# Minibinder design against a SPOR domain-containing protein

The target was a SPOR domain-containing protein from the Terrabacteria group.

Target sequence: MIETVDDTTWFVKRSADASPEAIIDRFGGGFRLRRFSLAESRRTQHGVFVSADAAETAWWRLRQKAR

Starting binder sequence: SEEEEELLEFLGLESKEDAVEMIALMLVGYLEEEGEEVSESDIEKLMRKIDENLEEYLKMQKEYEEQGEKGDFKEFMKKMLKKVLNS

Folding the sequences together gives this model.
């Protein structure tokens, strides 16, 4: 699920009670997906997408393929 | 290569495998938004083509990110897609 943080930022979570796993923010006319970390310098990038929904879908695809 | 490793570090990517997957999933998201159906087999073909020329895709990604707020996401996607389809 996506939780709105503000007009330009979303959290990707498994549920409303869960800690965020990814963060989505506006970047260059697209939606940038990064792995969540409290320290911004530790947020690894996983691409820029056409929509927040596309970025969330990509996140779950990455998690499904993680080994 | 040293150039490829520098690009991975600049982009905050842990491995070239992660980079290949990132680029593939960006293109898949773009294609699906345009109404295309993209199968797992299609994704694997994209990943192979991207892997064959990864450094060039990473350079394109770096150039896009360096534009910051002024970046043109759709232009960036169209350029990548054109390159993959011609590879």
């Amino acid at each position: 699920m996506i939780e709105t943080v503000d007009d330009t930022t979303w959290f990707v979570k498994r549920s409303a009670d869960a800690s965020p796993e990814a963060i989505i923010d506006r970047f260059g006319g697209g939606f940038r997906l990064r792995r969540f970390s409290l320290a911004e310098s530790r947020r690894t990038q996983h691409g820029v997408f056409v929509s927040a929904d596309a970025a969330e879908t990509a996140w779950w695809r990455l998690r499904q393929k993680a080994r | 290569s040293e150039e490829e490793e520098e690009l991975l570090e600049f982009l905050g990517l842990e491995s070239k495998e992660d980079a290949v997957e990132m680029i593939a999933l960006m293109l898949v998201g773009y294609l699906e938004e345009e109404g295309e159906e993209v199968s797992e087999s299609d994704i694997e073909k994209l990943m192979r083509k991207i892997d064959e020329n990864l450094e060039e895709y990473l350079k394109m990604q770096k150039e896009y990110e360096e534009q910051g707020e002024k970046g043109d996401f759709k232009e960036f996607m169209k350029k990548m897609l054109k390159k993959v389809l011609n590879s």

All structures and binding outcomes here were predicted by computation, and none was measured.

## Binder helix 2 and the target's strands and helix

The first mutant combined M22Y and Y64P. In the starting binder, Met22 of helix 2 lay against target His46 and Gly47, while Tyr64 of helix 4 touched target Phe27, Gly28 and Val48 and hydrogen-bonded to the backbone of the first two. The mutant ranked far lower, leaving the starting design as the baseline. No reliable bound arrangement emerged. Proline may have disrupted helix 4, or tyrosine may have crowded the target strand.

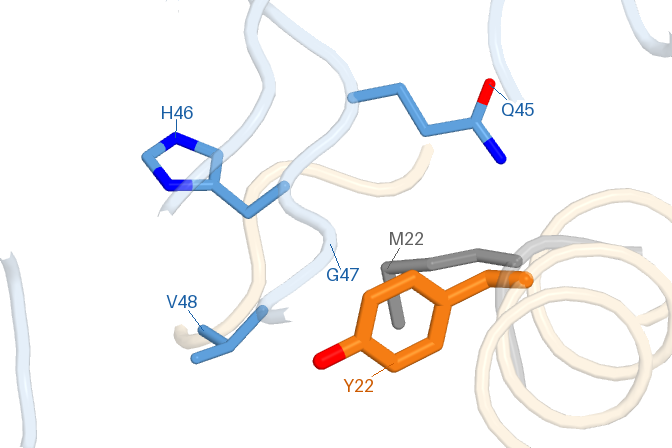
M22Y beside target Gln45 to Val48, with the old side chain in gray, the new one in orange and target residues in blue. In every panel, a dashed line is a polar contact in that particular model; a bond that most other predictions lack is treated as absent in the text.

E21D and L25F came next, both in helix 2. Glu21 had touched target Leu62, and Leu25 had rested against target Phe49, Ala58, Arg61 and Leu62. Predicted affinity increased, and this pair became the baseline. Asp21 kept the Leu62 contact and formed a salt bridge with target Lys65, which binder Met47 now touched too. Phe25 met target Phe49, Arg61 and Leu62. Both charge pairing and aromatic packing could have helped.

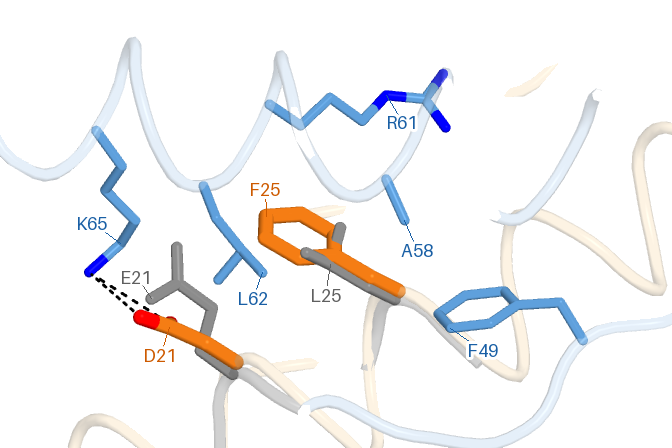
L25F and E21D with target Phe49, Ala58, Arg61, Leu62 and Lys65.

D21E restored glutamate where aspartate had contacted Leu62 and Lys65 on the target helix. This mutant was expected to be a much weaker binder and was dropped. Glu21 only grazed those residues, the salt bridge disappeared, and binder Gln61 lost a hydrogen bond to target Gln45. Since the charge was unchanged, the shorter side chain probably positioned its carboxylate better.

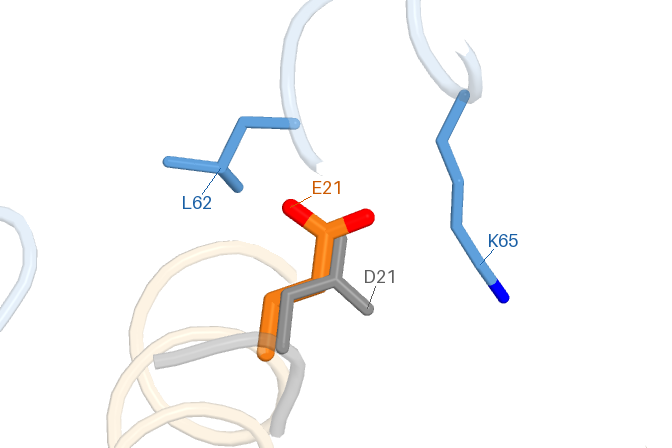
D21E beside target Leu62 and Lys65.

## Around the target's Gly28 loop

F73D replaced a helix 5 residue that covered target Gly29, Gly30, Val48, Phe49 and Val50 and shared a backbone hydrogen bond with target Gly28. The swap was predicted to be strongly deleterious and was not kept. The binder could no longer be placed with confidence, plausibly because a small charged group made a poor cover for this nonpolar patch.

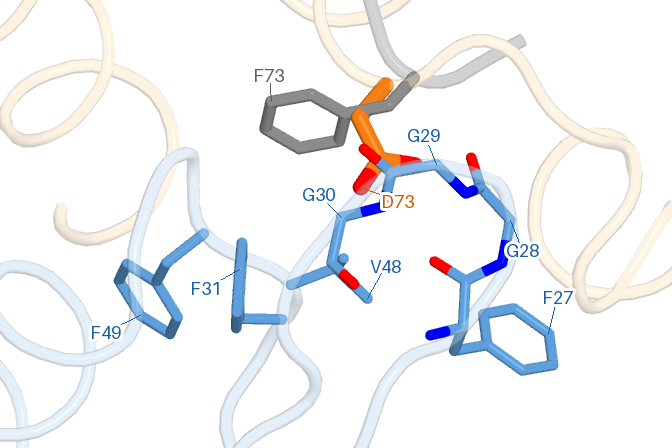
F73D laid onto the earlier design's pose, with target Phe27 to Phe31, Val48 and Phe49.

D72G altered the neighboring binder loop, where Asp72 had just brushed target Gly28. The ranking hardly moved, and the baseline stood. Gly72 made no lasting target contact, and the hydrogen bonds from binder Gln61 to target Gln45 and from binder Phe73 to target Gly28 were lost. Neither bond appeared essential, suggesting that Phe73 contributed mainly through its ring.

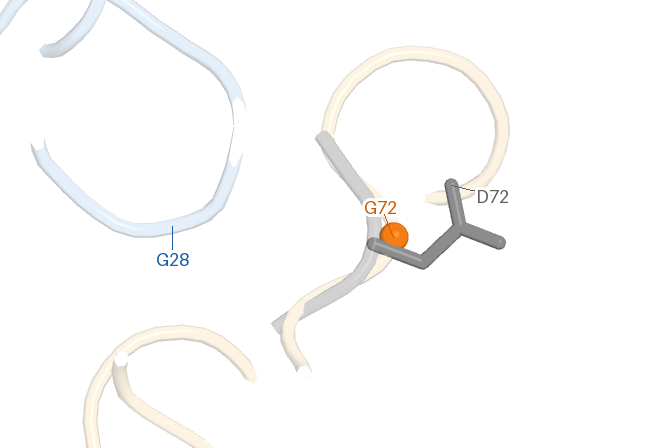
D72G near target Gly28.

## Along the target's His46 to Phe49 strand

M26F put a ring in helix 2 where methionine had lain along target Gly47, Val48 and Phe49. It underperformed badly in silico and was discarded. No convincing complex was predicted, perhaps because the rigid ring could not fit where flexible methionine had.

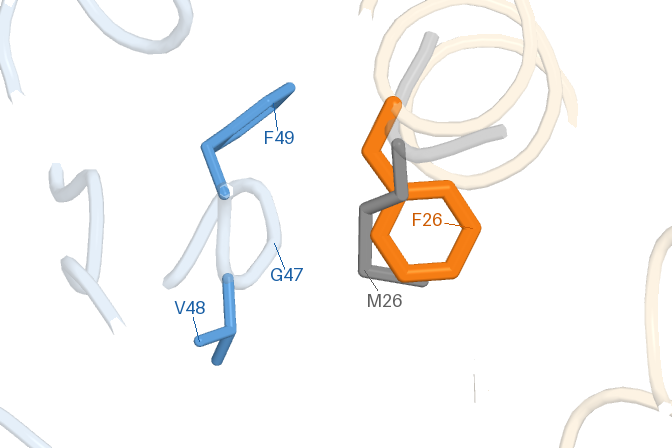
M26F beside target Gly47, Val48 and Phe49.

M22Q and E33R changed two helix 2 residues: Met22, then against target Gln45, His46 and Gly47, and Glu33, against target Val50. Predicted affinity decreased sharply, so neither swap was retained. The binding arrangement became uncertain. Losing nonpolar packing at position 22 or reversing the charge at position 33 could each have been responsible.

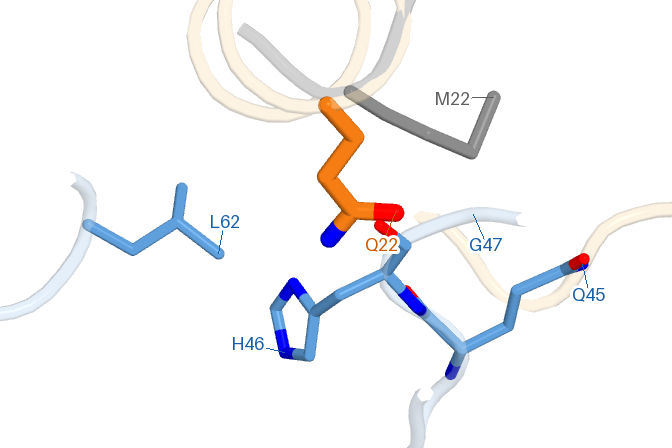
M22Q laid onto the earlier design's pose, with target Gln45 to Gly47 and Leu62.

G29F added a large side chain to helix 2 at a glycine that had skimmed target Val50 and Ala54. The mutant ranked far below the baseline and was set aside. Phe29 reached target Phe49, Ala54 and Thr57, but binder Leu11 and Met22 lost contacts with target Gln45, and binder Glu32 lost its salt bridge to target Arg61. The ring probably acted as a wedge between the surfaces.

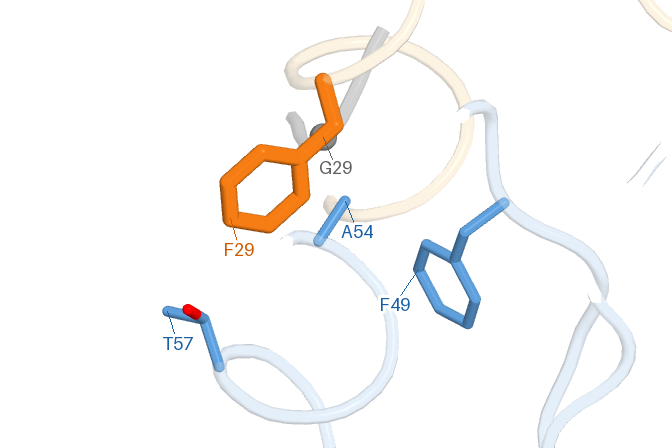
G29F with target Phe49, Ala54 and Thr57.

M22Y was then paired with E32D, changing the methionine against target Gln45 to Gly47 and the glutamate bridged to target Arg61. A much weaker binder was predicted, and the baseline stayed. As with the earlier Tyr22 mutant, no dependable complex formed. That cast suspicion on tyrosine, although it was never tested alone and the shorter Asp32 might have fallen short of Arg61.

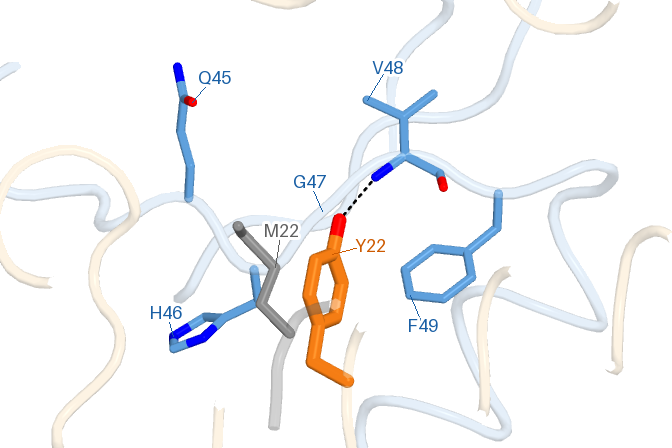
M22Y alongside target Gln45 to Phe49.

M26Q exchanged the methionine on target Gly47, Val48 and Phe49 for a polar residue of similar size. It outperformed the baseline in silico and was carried forward. Gln26 lay against Gly47 and Phe49 and hydrogen-bonded to the Val48 backbone, while binder Gln61 lost its bond to target Gln45. A slender amide likely suited this site by satisfying an exposed backbone group, which neither methionine nor phenylalanine could do well.

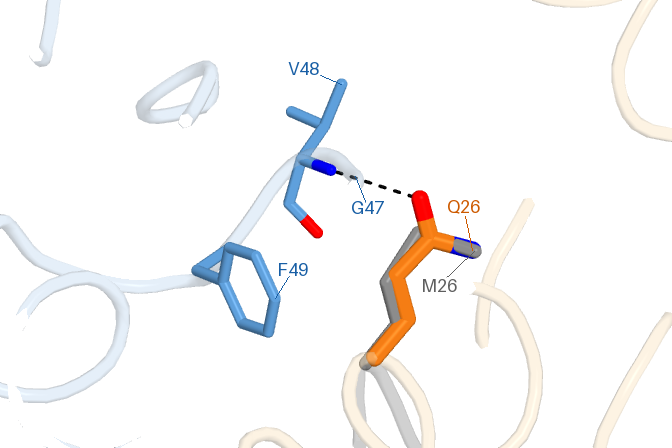
M26Q beside target Gly47, Val48 and Phe49.

## Between target Phe49 and the target helix

F25L and Y64F were made together. Binder Phe25 had contacted target Phe49, Arg61 and Leu62, and Tyr64 had hydrogen-bonded to the backbone of target Phe27 and Gly28. The pair ranked lower and was dropped. Leu25 kept those neighbors and added target Ala58, while Phe64 retained its packing without the hydrogen bonds. Binder Met47 also left target Lys65. Either the missing ring or the missing hydroxyl could have mattered.

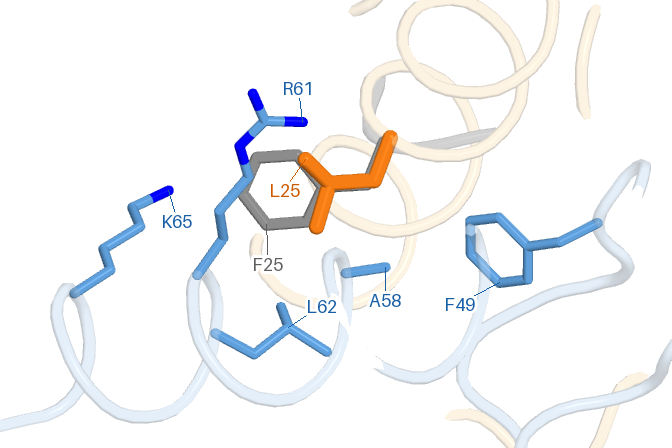
F25L among target Phe49, Ala58, Arg61, Leu62 and Lys65.

F25M changed only the ring that rested on target Phe49, Arg61 and Leu62. Predicted affinity decreased, so Phe25 stayed. Met25 reached the same residues plus target Ala58, but binder Gly12 lost its backbone hydrogen bond to target Gln45. A broad aromatic face seemed to seat the binder better than an aliphatic chain, even one with an extra neighbor.

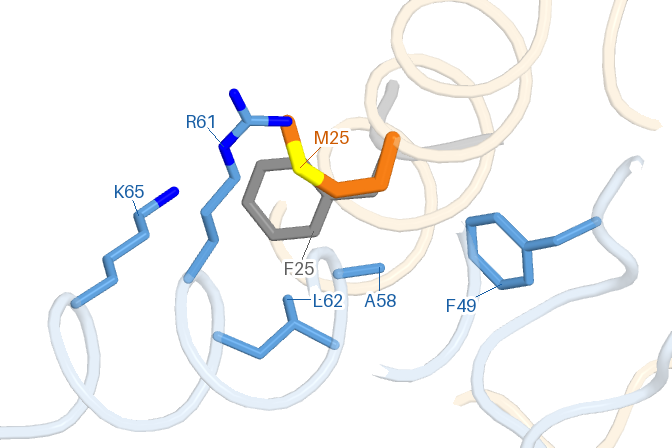
F25M among target Phe49, Ala58, Arg61, Leu62 and Lys65.

## Around target Gln45, Lys65 and Val50

G12H and E32W replaced the binder's loop glycine, whose backbone bonded to target Gln45, and the glutamate paired with target Arg61. The combination was predicted to be highly deleterious and was not adopted. His12 only brushed the target around Gln45, and binder Leu11 lost its bond there too. Trp32 leaned on target Thr57, binder Glu40 took over Arg61, and binder Gln26 shifted its packing from target Phe49 to Val48. Added bulk at either site may have displaced the binder.

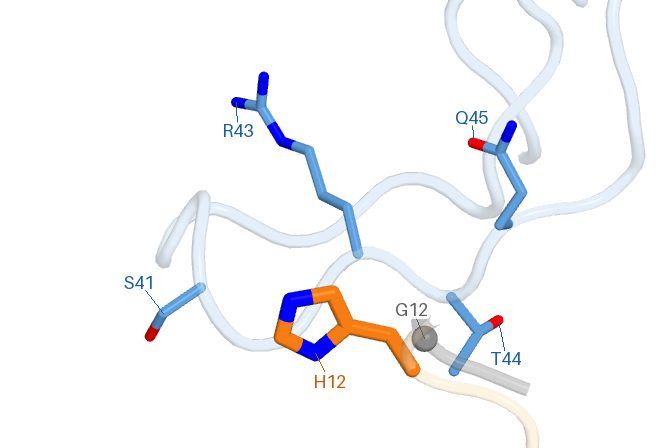
G12H near target Ser41, Arg43, Thr44 and Gln45.

E17D and E65S shortened two binder glutamates. Glu17 had formed a salt bridge with target Lys65, and Glu65 had touched target Phe27 and hydrogen-bonded to target Gln45. The mutant ranked much lower and was discarded. Asp17 had no stable target contact, Ser65 scarcely reached its partners, and binder Gly12 lost its bond to Gln45. Insufficient reach at one or both positions was the likely cause.

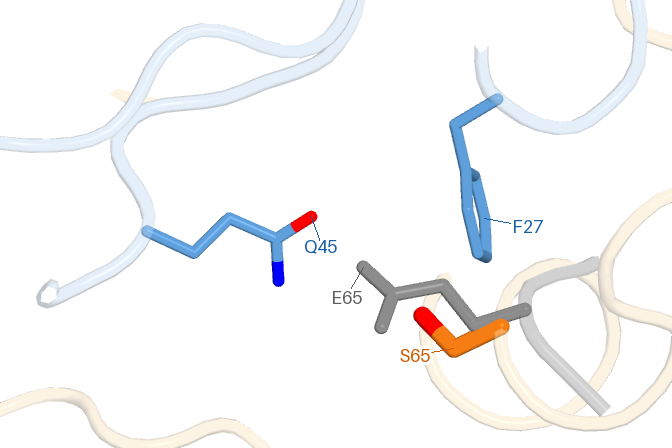
E65S with target Phe27 and Gln45.

E4L and M47E followed. Glu4 in binder helix 1 had made no lasting target contact, whereas Met47 in helix 3 had touched target Lys65. The mutant was expected to be a stronger binder and became the baseline. Glu47 formed a salt bridge with Lys65, binder Gln26 gained packing against target Val48, and Leu4 still had no steady partner. Negative charge near the lysine may have helped, as might leucine's preference for helices, but the swaps were not tested separately.

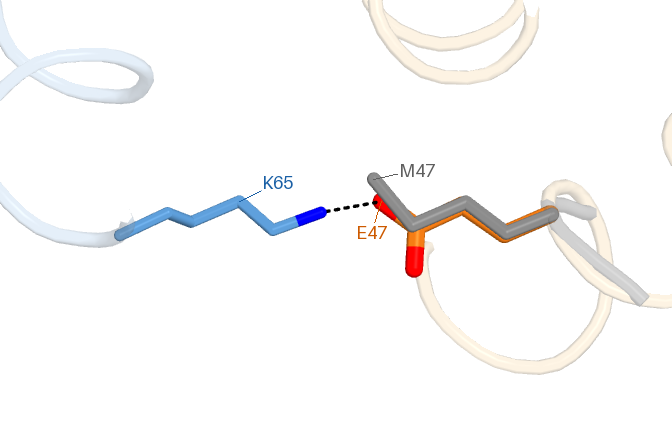
M47E beside target Lys65.

L13V trimmed a binder loop residue that had only grazed target Gln45. The swap was predicted to be beneficial and joined the baseline. Val13 touched Gln45 just as lightly, so the contacts did not explain the gain.

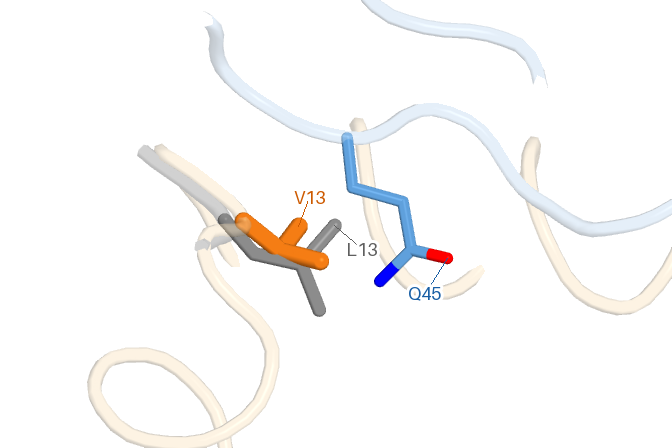
L13V near target Gln45.

E47D shortened the binder's acidic side chain in helix 3 that paired with target Lys65. Predicted affinity was essentially unchanged, and Glu47 was retained. Asp47 made only glancing contact with the lysine, which suggested that a direct salt bridge from this position was dispensable.

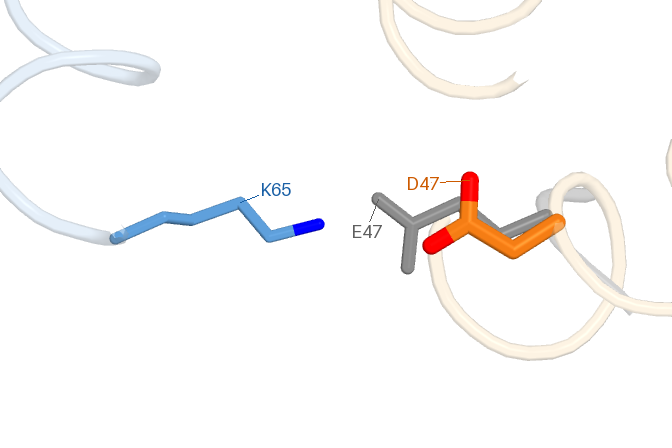
E47D beside target Lys65.

E33A removed most of a helix 2 side chain that had rested on target Val50. It was predicted to be neutral, and the baseline kept Glu33. Ala33 hardly reached Val50, but binder Tyr30 now lay against it, possibly making up the difference.

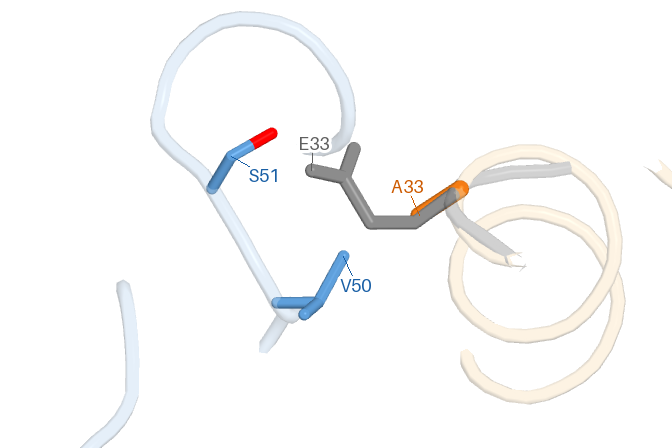
E33A near target Val50 and Ser51.

## The whole interface

The best design carried E4L, L13V, E21D, L25F, M26Q and M47E. It ranked far higher than the start, and its interface was predicted with confidence.

Final binder sequence: SEELEELLEFLGVESKEDAVDMIAFQLVGYLEEEGEEVSESDIEKLERKIDENLEEYLKMQKEYEEQGEKGDFKEFMKKMLKKVLNS

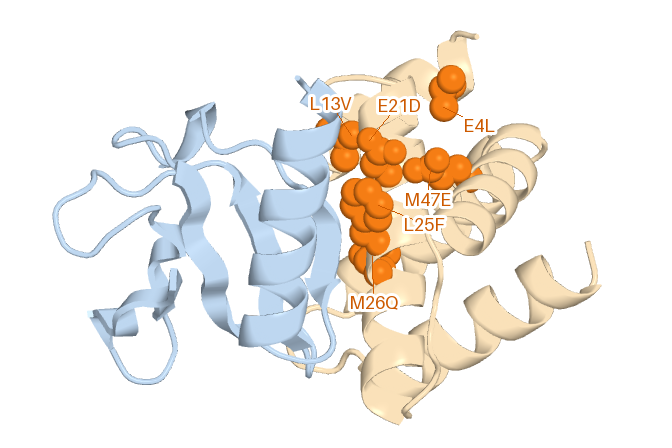
The final complex, with the target in pale blue, the binder in pale orange and side chains that differ from the start as orange spheres.

The predictions favored aromatic side chains at binder position 25, against target Phe49, Arg61 and Leu62, and at position 73, over the target's glycine loop and Val48 to Val50. Along the target strand they preferred slim binder residues: Gln26 for its hydrogen bond to the Val48 backbone, Gly29 for clearance, and probably Met22, which was only changed alongside other swaps.

Among the polar contacts, they favored the short Asp21 opposite target Lys65. They also supported keeping binder Gly12 and Glu65 at target Gln45, Glu32 at target Arg61, and Tyr64 at the backbone of target Phe27 and Gly28, although that evidence came from double mutants. Valine was preferred to leucine at binder position 13, while positions 33, 47 and 72 tolerated the smaller residues tried.

The changes to avoid, according to the predictions, were bulky rings at binder positions 26 and 29, an acid in place of Phe73, a longer acid at position 21 and, less certainly, proline in helix 4 or shortened side chains at positions 17, 32 and 65.